# Redesigning a minibinder against aminobenzoyl-glutamate utilization protein A

The target sequence: MESLNQFVNSLAPKLSHWRRDFHHYAESGWVEFRTATLVAEELHQLGYSLALGREVVNESSRMGLPDEFTLQREFERARQQGALAQWIAAFEGGFTGIVATLDTGRPGPVMAFRVDMDALDLSEEQDVSHRPYRDGFASCNAGMMHACGHDGHTAIGLGAGALPLNSSSPDYMASSN

The starting binder: RRRELIIIDLGDDPDDDMTLFPFEDDGRQRIVIMIFDSRGARENEIRVLRSYGFSRAEIEAAFAEAERERRRRQ

Predicted complex (target, then binder):
């Protein structure tokens, strides 16, 4: 659809904002507490039904879980960095998973989008040759960096979540506030 | 037909993954966004998709199809 491309282009500022924010506050595996709360809030505001944390993360299948001290330290770090209080308890203990569901009211298949949200345990360069540093969004979390592009994939996942709601009105999402 | 499952992996090519897929005229369309830590995600994803009534075999076939489509884009 011609109007659908116009809608996607109108999302570009939001996608860029989300990507830079997730990159700046990079969170590696099982400590993505801040990222998860922000994603949950956006999908909730879009009308998705949410299942969070222990509801969707199998405890025994978690690979590479940090120790309890690290989980507690990073939970508090995420709170200090603006993780949303209304959602963060669902992810406590490193249960950082979200499933958001929308019944579009139209016939069609189940469309499942999968997104990895974790950063890697790597230190980010603090040099003007490195664009995130030069442009002011390099990770502020020592030893955690989005080197695999999952920050961008997470932002695009939020954008994809918004697209089905605009099937009858191209400007619907632009008027939210 | 309302049991048809299409999986979109947003981690492979974000720019290409913004393309909307055509909707079929069967069953109720549900948009499911699954966001997990990458380590061990597949078991959680399978559990979620099983809750929609898909068998493990159907789910694994859908993942295999997504991988074949990725490979065709040489």
């Amino acid at each position: 659809m011609e109007s659908l491309n116009q809608f996607v282009n109108s999302l570009a500022p939001k996608l860029s904002h989300w990507r830079r924010d997730f990159h700046h506050y990079a969170e590696s595996g099982w400590v993505e507490f801040r990222t998860a709360t922000l994603v949950a809030e956006e999908l909730h505001q879009l009308g998705y039904s949410l299942a969070l944390g222990r509801e969707v993360v199998n405890e025994s299948s978690r690979m590479g879980l940090p120790d309890e001290f690290t989980l507690q330290r990073e939970f508090e770090r995420a709170r200090q960095q603006g993780a949303l209080a209304q959602w963060i308890a669902a992810f406590e203990g490193g249960f950082t998973g979200i499933v958001a569901t929308l019944d579009t009211g139209r016939p069609g298949p189940v469309m499942a989008f999968r997104v990895d949200m974790d950063a890697l345990d790597l230190s980010e360069e603090q040099d003007v040759s490195h664009r995130p540093y030069r442009d002011g969004f390099a990770s502020c979390n020592a030893g955690m960096m989005h080197a695999c592009g999952h920050d961008g994939h997470t932002a695009i996942g939020l954008g994809a979540g918004a697209l089905p709601l605009n099937s009858s009105s191209p400007d619907y999402m632009a008027s939210s506030n | 037909r309302r049991r048809e499952l299409i999986i979109i992996d947003l981690g492979d090519d974000p720019d290409d993954d913004m393309t909307l897929f055509p909707f079929e005229d069967d069953g109720r369309q549900r948009i499911v966004i699954m966001i997990f830590d990458s380590r061990g995600a597949r078991e959680n994803e399978i559990r979620v998709l099983r809750s929609y009534g898909f068998s493990r075999a159907e789910i694994e076939a859908a993942f295999a199809e997504a991988e074949r489509e990725r490979r065709r884009r040489q």

The target is aminobenzoyl-glutamate utilization protein A from Enterobacteriaceae, or possibly one domain of it, and the binder is a 74-residue miniprotein. All structures and binding effects here, however plausible, are computed rather than measured.

The site is built around two target strands, G97 to D103 and V110 to D116. In the starting model, the binder's strand from R30 to F36 lies between them and forms backbone hydrogen bonds with both. Binder residues near the N-terminus also pair with the second strand, while the binder loop from D37 to R39 meets the target's W30, E32 and D118.

Each trial changes the working design, meaning the best design so far, and is compared with it.

## Trial 1: D37K+S38N

Against the target, D37K+S38N makes for a worse predicted binder. Beforehand, binder D37 hydrogen-bonds to the backbone of target W30, and binder S38 to target D118. A lysine might seem well suited to the target's acidic E32 and D118, but the variant cannot be placed reliably, so contacts offer no explanation. The starting design stays.

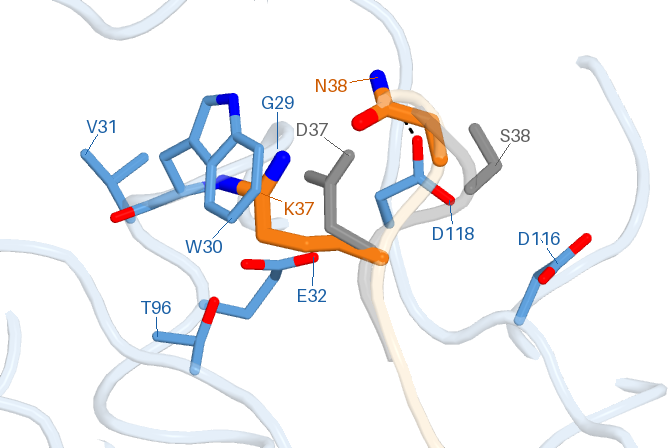
D37K+S38N near target W30, E32 and D118, with old side chains in gray, new ones in orange and target residues in blue. The close-ups each come from a single predicted structure, whose polar contacts are dashed; the description keeps to bonds found in a majority of the models.

## Trial 2: I31L+D37T

Put simply, I31L+D37T is predicted to make this binder stick far more tightly. Binder D37 holds a negative charge close to target E32 and D118. Neutral threonine keeps the bond to the target's W30 backbone and adds hydrogen bonds to its E32 and T96. Binder L31 still rests against target Y48, M111 and F113, trading T104 for P164.

Relief of charge repulsion is a likely reason, though neither change is tested alone. Both carry forward.

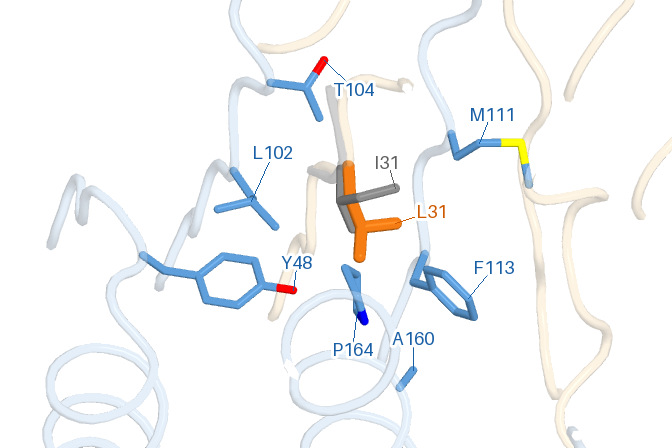
I31L among target Y48, M111, F113 and P164.

## Trial 3: P22Q

By the model's reckoning, the P22Q variant is a stronger binder than the working design. This strand position moves from touching target M1 to touching P109, and the pose shifts. Binder F21 now pairs with the backbone of target A112, while binder E4 and I6 release target V110.

Proline lacks a backbone NH and fits strands poorly, so replacing it may help this stretch pair with the target. P22Q is kept.

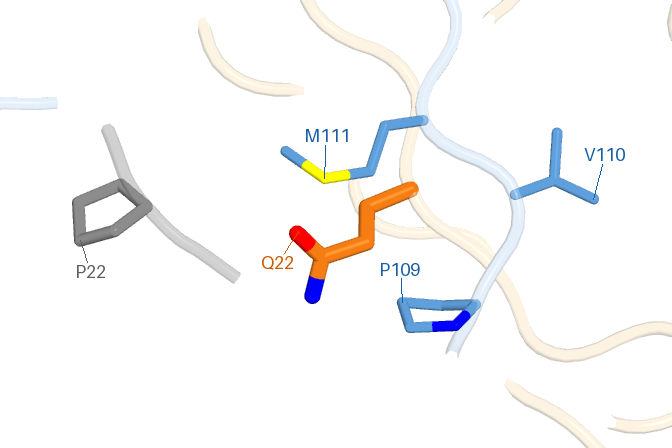
P22Q beside target P109, V110 and M111, with the old binder laid onto the new pose.

## Trial 4: S38L

With S38L in place, the target is predicted to be engaged about as well as before. This binder loop residue loses its side-chain hydrogen bond to target D118, keeps its backbone bond there and reaches target H150. The added packing may offset the lost bond. Serine stays.

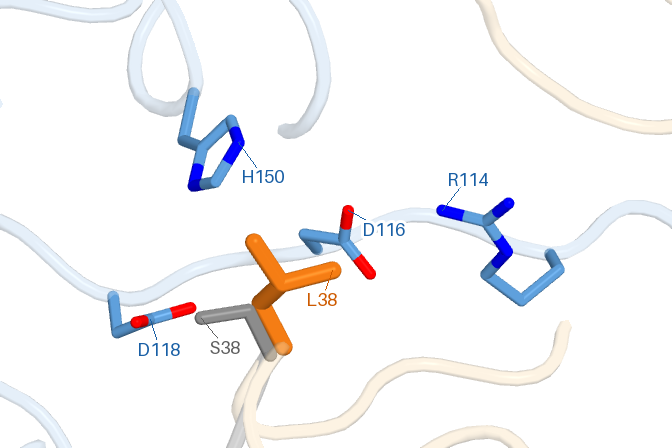
S38L near target D116, D118 and H150.

## Trial 5: Q29S+F36Y

Q29S+F36Y makes for a far worse binder in the prediction. Binder Q29, in the loop before the central strand, hydrogen-bonds to target T104 and nestles against T104 and G108. The shorter serine retains only backbone pairing with target T104 and R106. Binder Y36 keeps most of the phenylalanine's contacts, losing target R114 and adding a bond to the target's V56 backbone.

The pose also shifts, separating binder F21 from target A112 and restoring the N-terminal pairing. Either change could be responsible, and both are dropped.

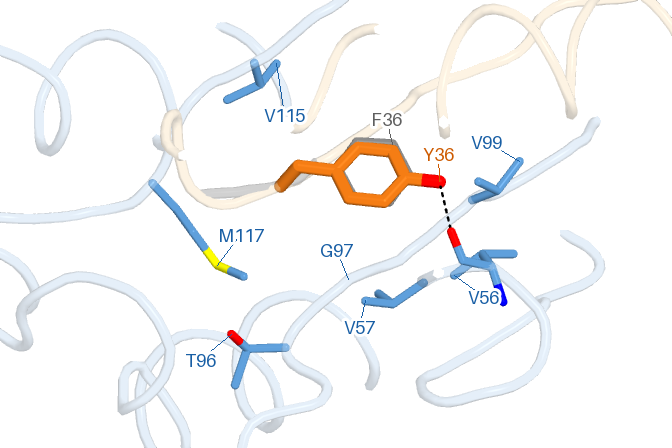
F36Y among target V56, V57, G97 and V99.

## Trial 6: T19D

Simply put, T19D is expected to make the binder stick far less tightly. Binder T19 pairs with the backbone of target R114, whereas aspartate finds no lasting contact, and binder F21 again leaves target A112 as the pose shifts. Aspartate is a poor strand former, which may outweigh any attraction to the arginine. The change is discarded.

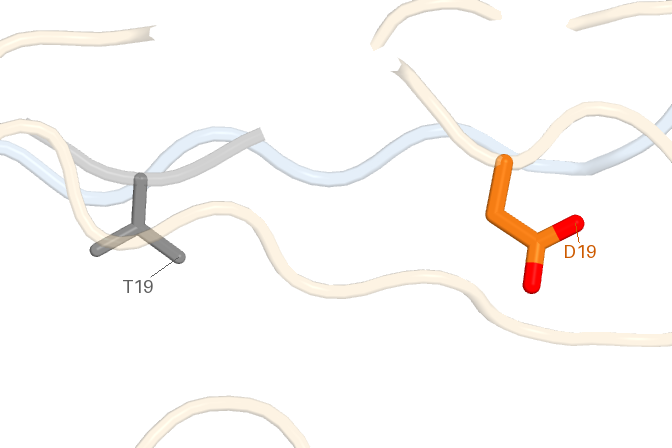
T19D, with the old binder laid onto the new pose and no target residue close enough to draw.

## Trial 7: T19V+E45D

The model rates the T19V+E45D variant a stronger binder than the working design. Both positions keep their links to target R114: backbone pairing from binder V19, and a salt bridge from D45 in the binder's helix. Nearby, binder D16 leaves target H153 and bonds to R114, and binder D17 pairs with target D116.

Valine favors strands and may help extend the pairing, but its effect cannot be separated from that of E45D. Both join the working design.

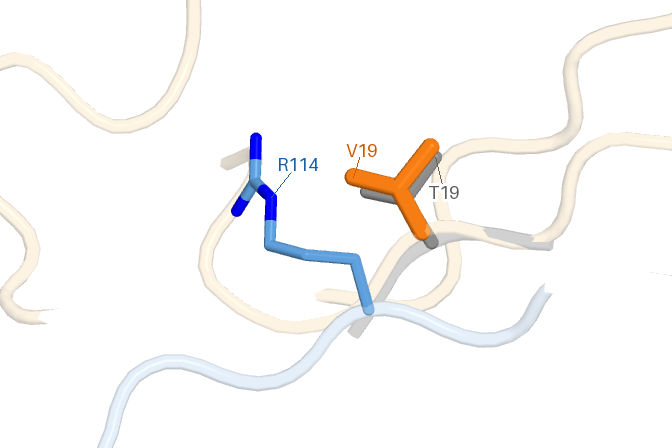
T19V beside target R114.

## Trial 8: M18I+E24D

With M18I+E24D in place, modelled binding is about as good as the working design's. In the binder strand, I18 keeps target V115 and H153 but loses F113. In the following loop, the shorter D24 only grazes target G108 and P109, where glutamate rests against P109. These lost contacts appear to matter little, and neither change is adopted.

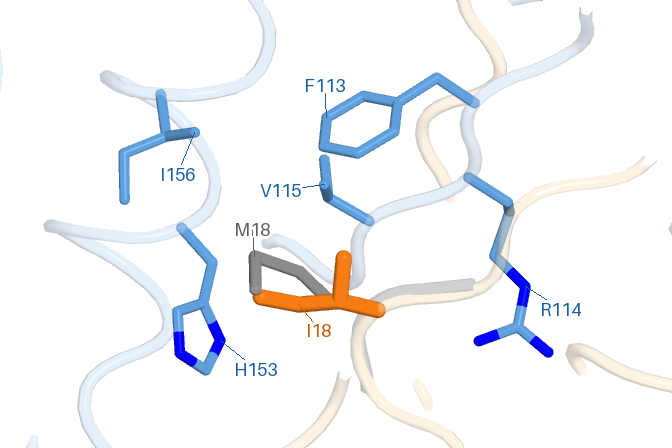
M18I near target F113, V115 and H153.

## Trial 9: M18D+F36D

Against this target, M18D+F36D yields a far worse predicted binder. Binder M18 ordinarily lies against target F113, V115 and H153, and binder F36 against target V56, G97, V99 and R114. The variant has no trustworthy pose, but putting charges into two largely hydrophobic strand sites is probably costly. The working design stands.

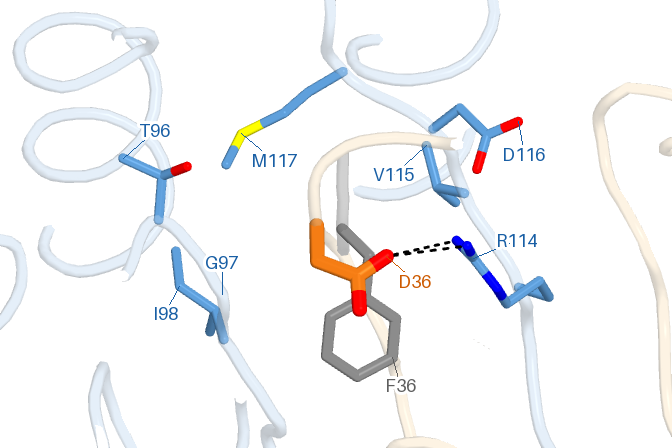
F36D near target G97, R114, V115 and M117.

## Trial 10: G27A+N44L

In short, G27A+N44L is predicted to loosen the binder's grip greatly. Binder G27 forms a backbone bond with target G108, while alanine merely brushes target R106. On the binder helix, L44 touches target V56 but gives up asparagine's hydrogen bond to the target's N58 backbone.

The pose shifts, and binder D17 no longer pairs with target D116. The loop may need glycine's flexibility, the helix may need its polar bond, or both. Neither change is kept.

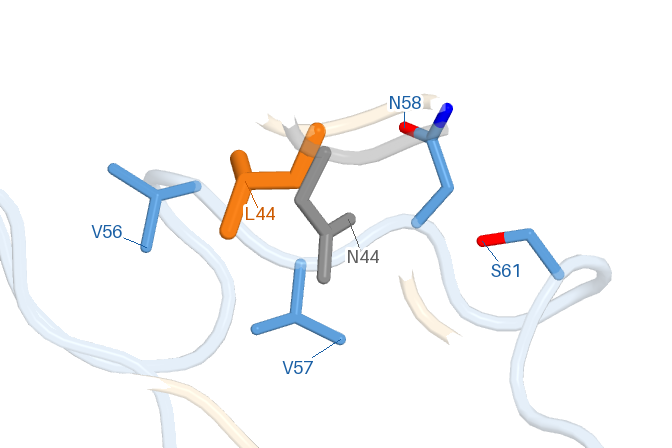
N44L near target V56, V57, N58 and S61.

## Trial 11: L31Y

By the model's estimate, the L31Y variant binds about as well as the working design. The larger ring leaves target M111 and reaches Y48, T104, F113, L163 and P164, with backbone pairing to target L102 intact. Elsewhere, binder D16 and D17 lose backbone bonds to the target, which may cancel any gain from packing. Leucine stays.

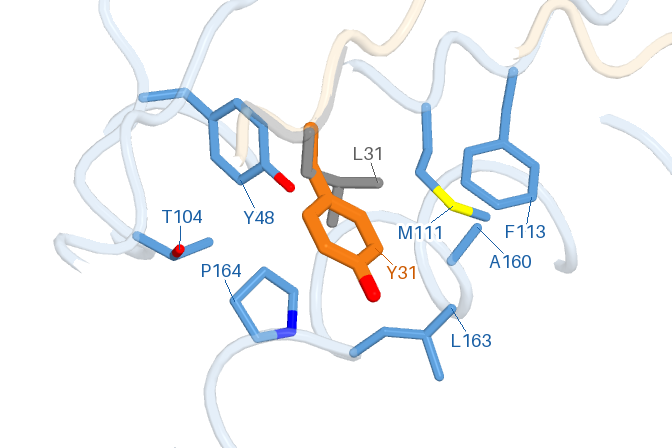
L31Y among target Y48, F113, L163 and P164.

## Trial 12: D17N+L31A

With D17N+L31A, predicted engagement of the target is about the same. Binder N17 still touches target D116 but loses the backbone pairing there, along with contacts to target H150 and H153. Binder A31 touches target Y48 and P164 and still pairs with L102.

Since both tyrosine and alanine are tolerated, binder position 31 may depend more on its backbone than on side-chain size. The pair is not carried forward.

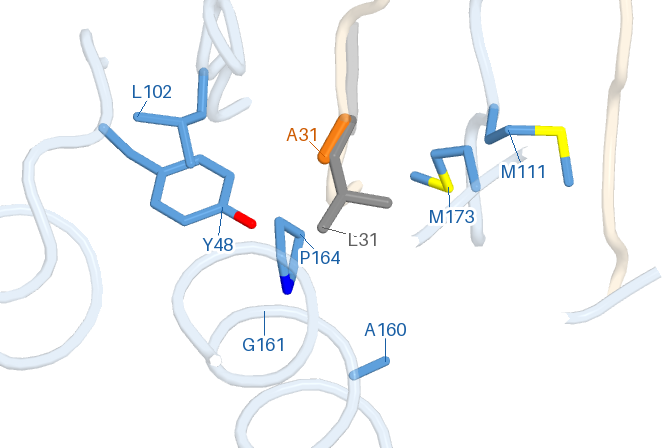
L31A near target Y48, L102 and P164.

## Trial 13: R39L

R39L makes for an essentially unchanged binder in the model. Binder R39 forms a salt bridge with target D121 and a hydrogen bond to the target's G64 backbone. Leucine loses both but still leans on target W30. Those polar bonds may add little because water competes for them. Arginine remains.

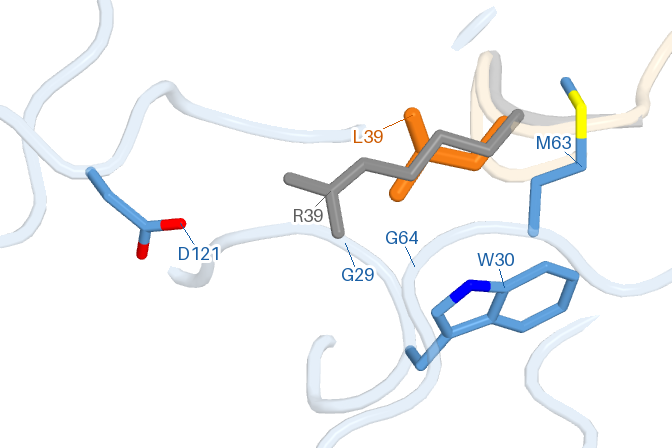
R39L near target W30, G64 and D121.

## Trial 14: M18L+E24D

Put plainly, M18L+E24D should, by prediction, leave the binder sticking much as before. Like isoleucine, leucine at binder position 18 keeps target V115 and H153 and loses F113, while binder D24 only skims target P109. This suggests that several hydrophobic side chains can serve at position 18. The working design is unchanged.

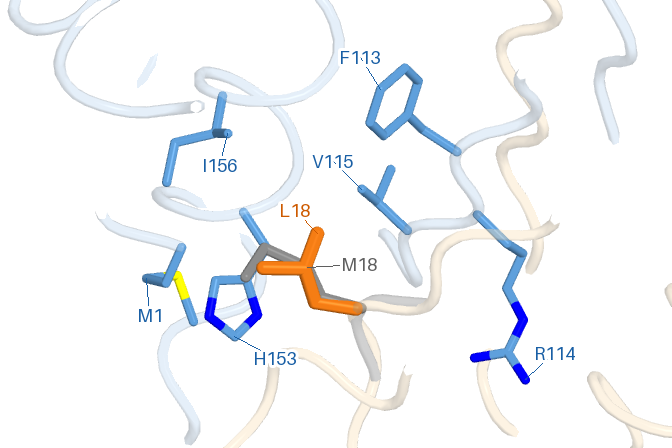
M18L near target F113, V115 and H153.

## Trial 15: D25I+R30Y

As the model sees it, the D25I+R30Y variant is a far weaker binder than the working design. Binder D25 sits in a loop and scarcely meets target V110. Binder R30 lies along target T101, L102 and D103 and pairs with the backbone of P109 and M111.

That makes R30Y the likelier cause, but the changes come together and the variant's pose is too uncertain to interpret. Both are dropped.

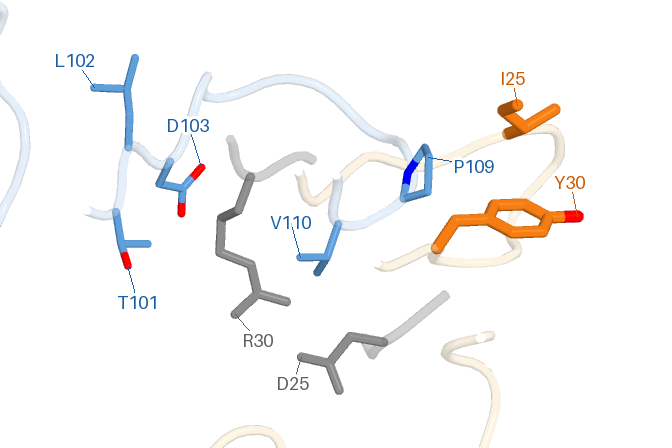
D25I+R30Y near target T101, D103, P109 and V110, with the variant laid onto the earlier design's pose.

## The final design

The best design carries T19V+P22Q+I31L+D37T+E45D. It is predicted to bind far better than the start, and its interface is modelled with confidence.

Its sequence: RRRELIIIDLGDDPDDDMVLFQFEDDGRQRLVIMIFTSRGARENDIRVLRSYGFSRAEIEAAFAEAERERRRRQ

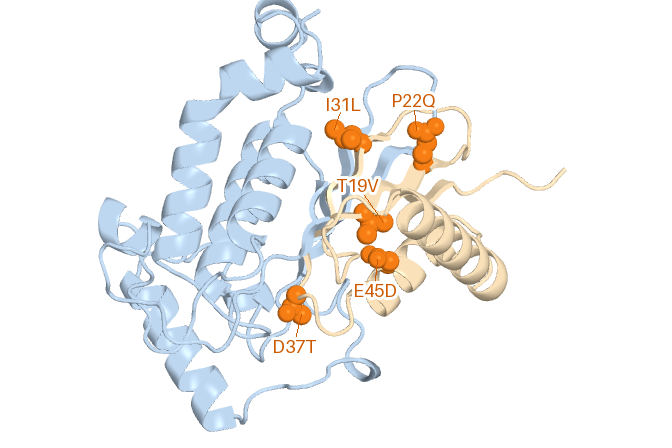
The final complex, with the target in pale blue, the binder in pale orange and side chains that differ from the start as orange spheres.

## What this target wants from a binder

The predictions favor extensive strand pairing. Binder residues 30 to 36 run between the two target strands, and binder D17, V19, F21 and F23 pair along target D116 to V110. Strand-compatible residues suit this second stretch, such as valine rather than aspartate at 19 and glutamine rather than proline at 22.

The favored designs have hydrophobic side chains at binder positions 18 and 32 to 36, and a neutral hydrogen-bonding threonine at 37, beside the target's acidic E32 and D118. They also keep an acid at binder position 45, facing target R114. Binder positions 31, 38 and 39 are more forgiving, and broader packing at 31 brings no predicted gain.

The predictions argue against acids at binder positions 18 and 36, and for preserving its G27, Q29, R30, F36 and N44. Those warnings come from paired changes, so the share of each position remains uncertain.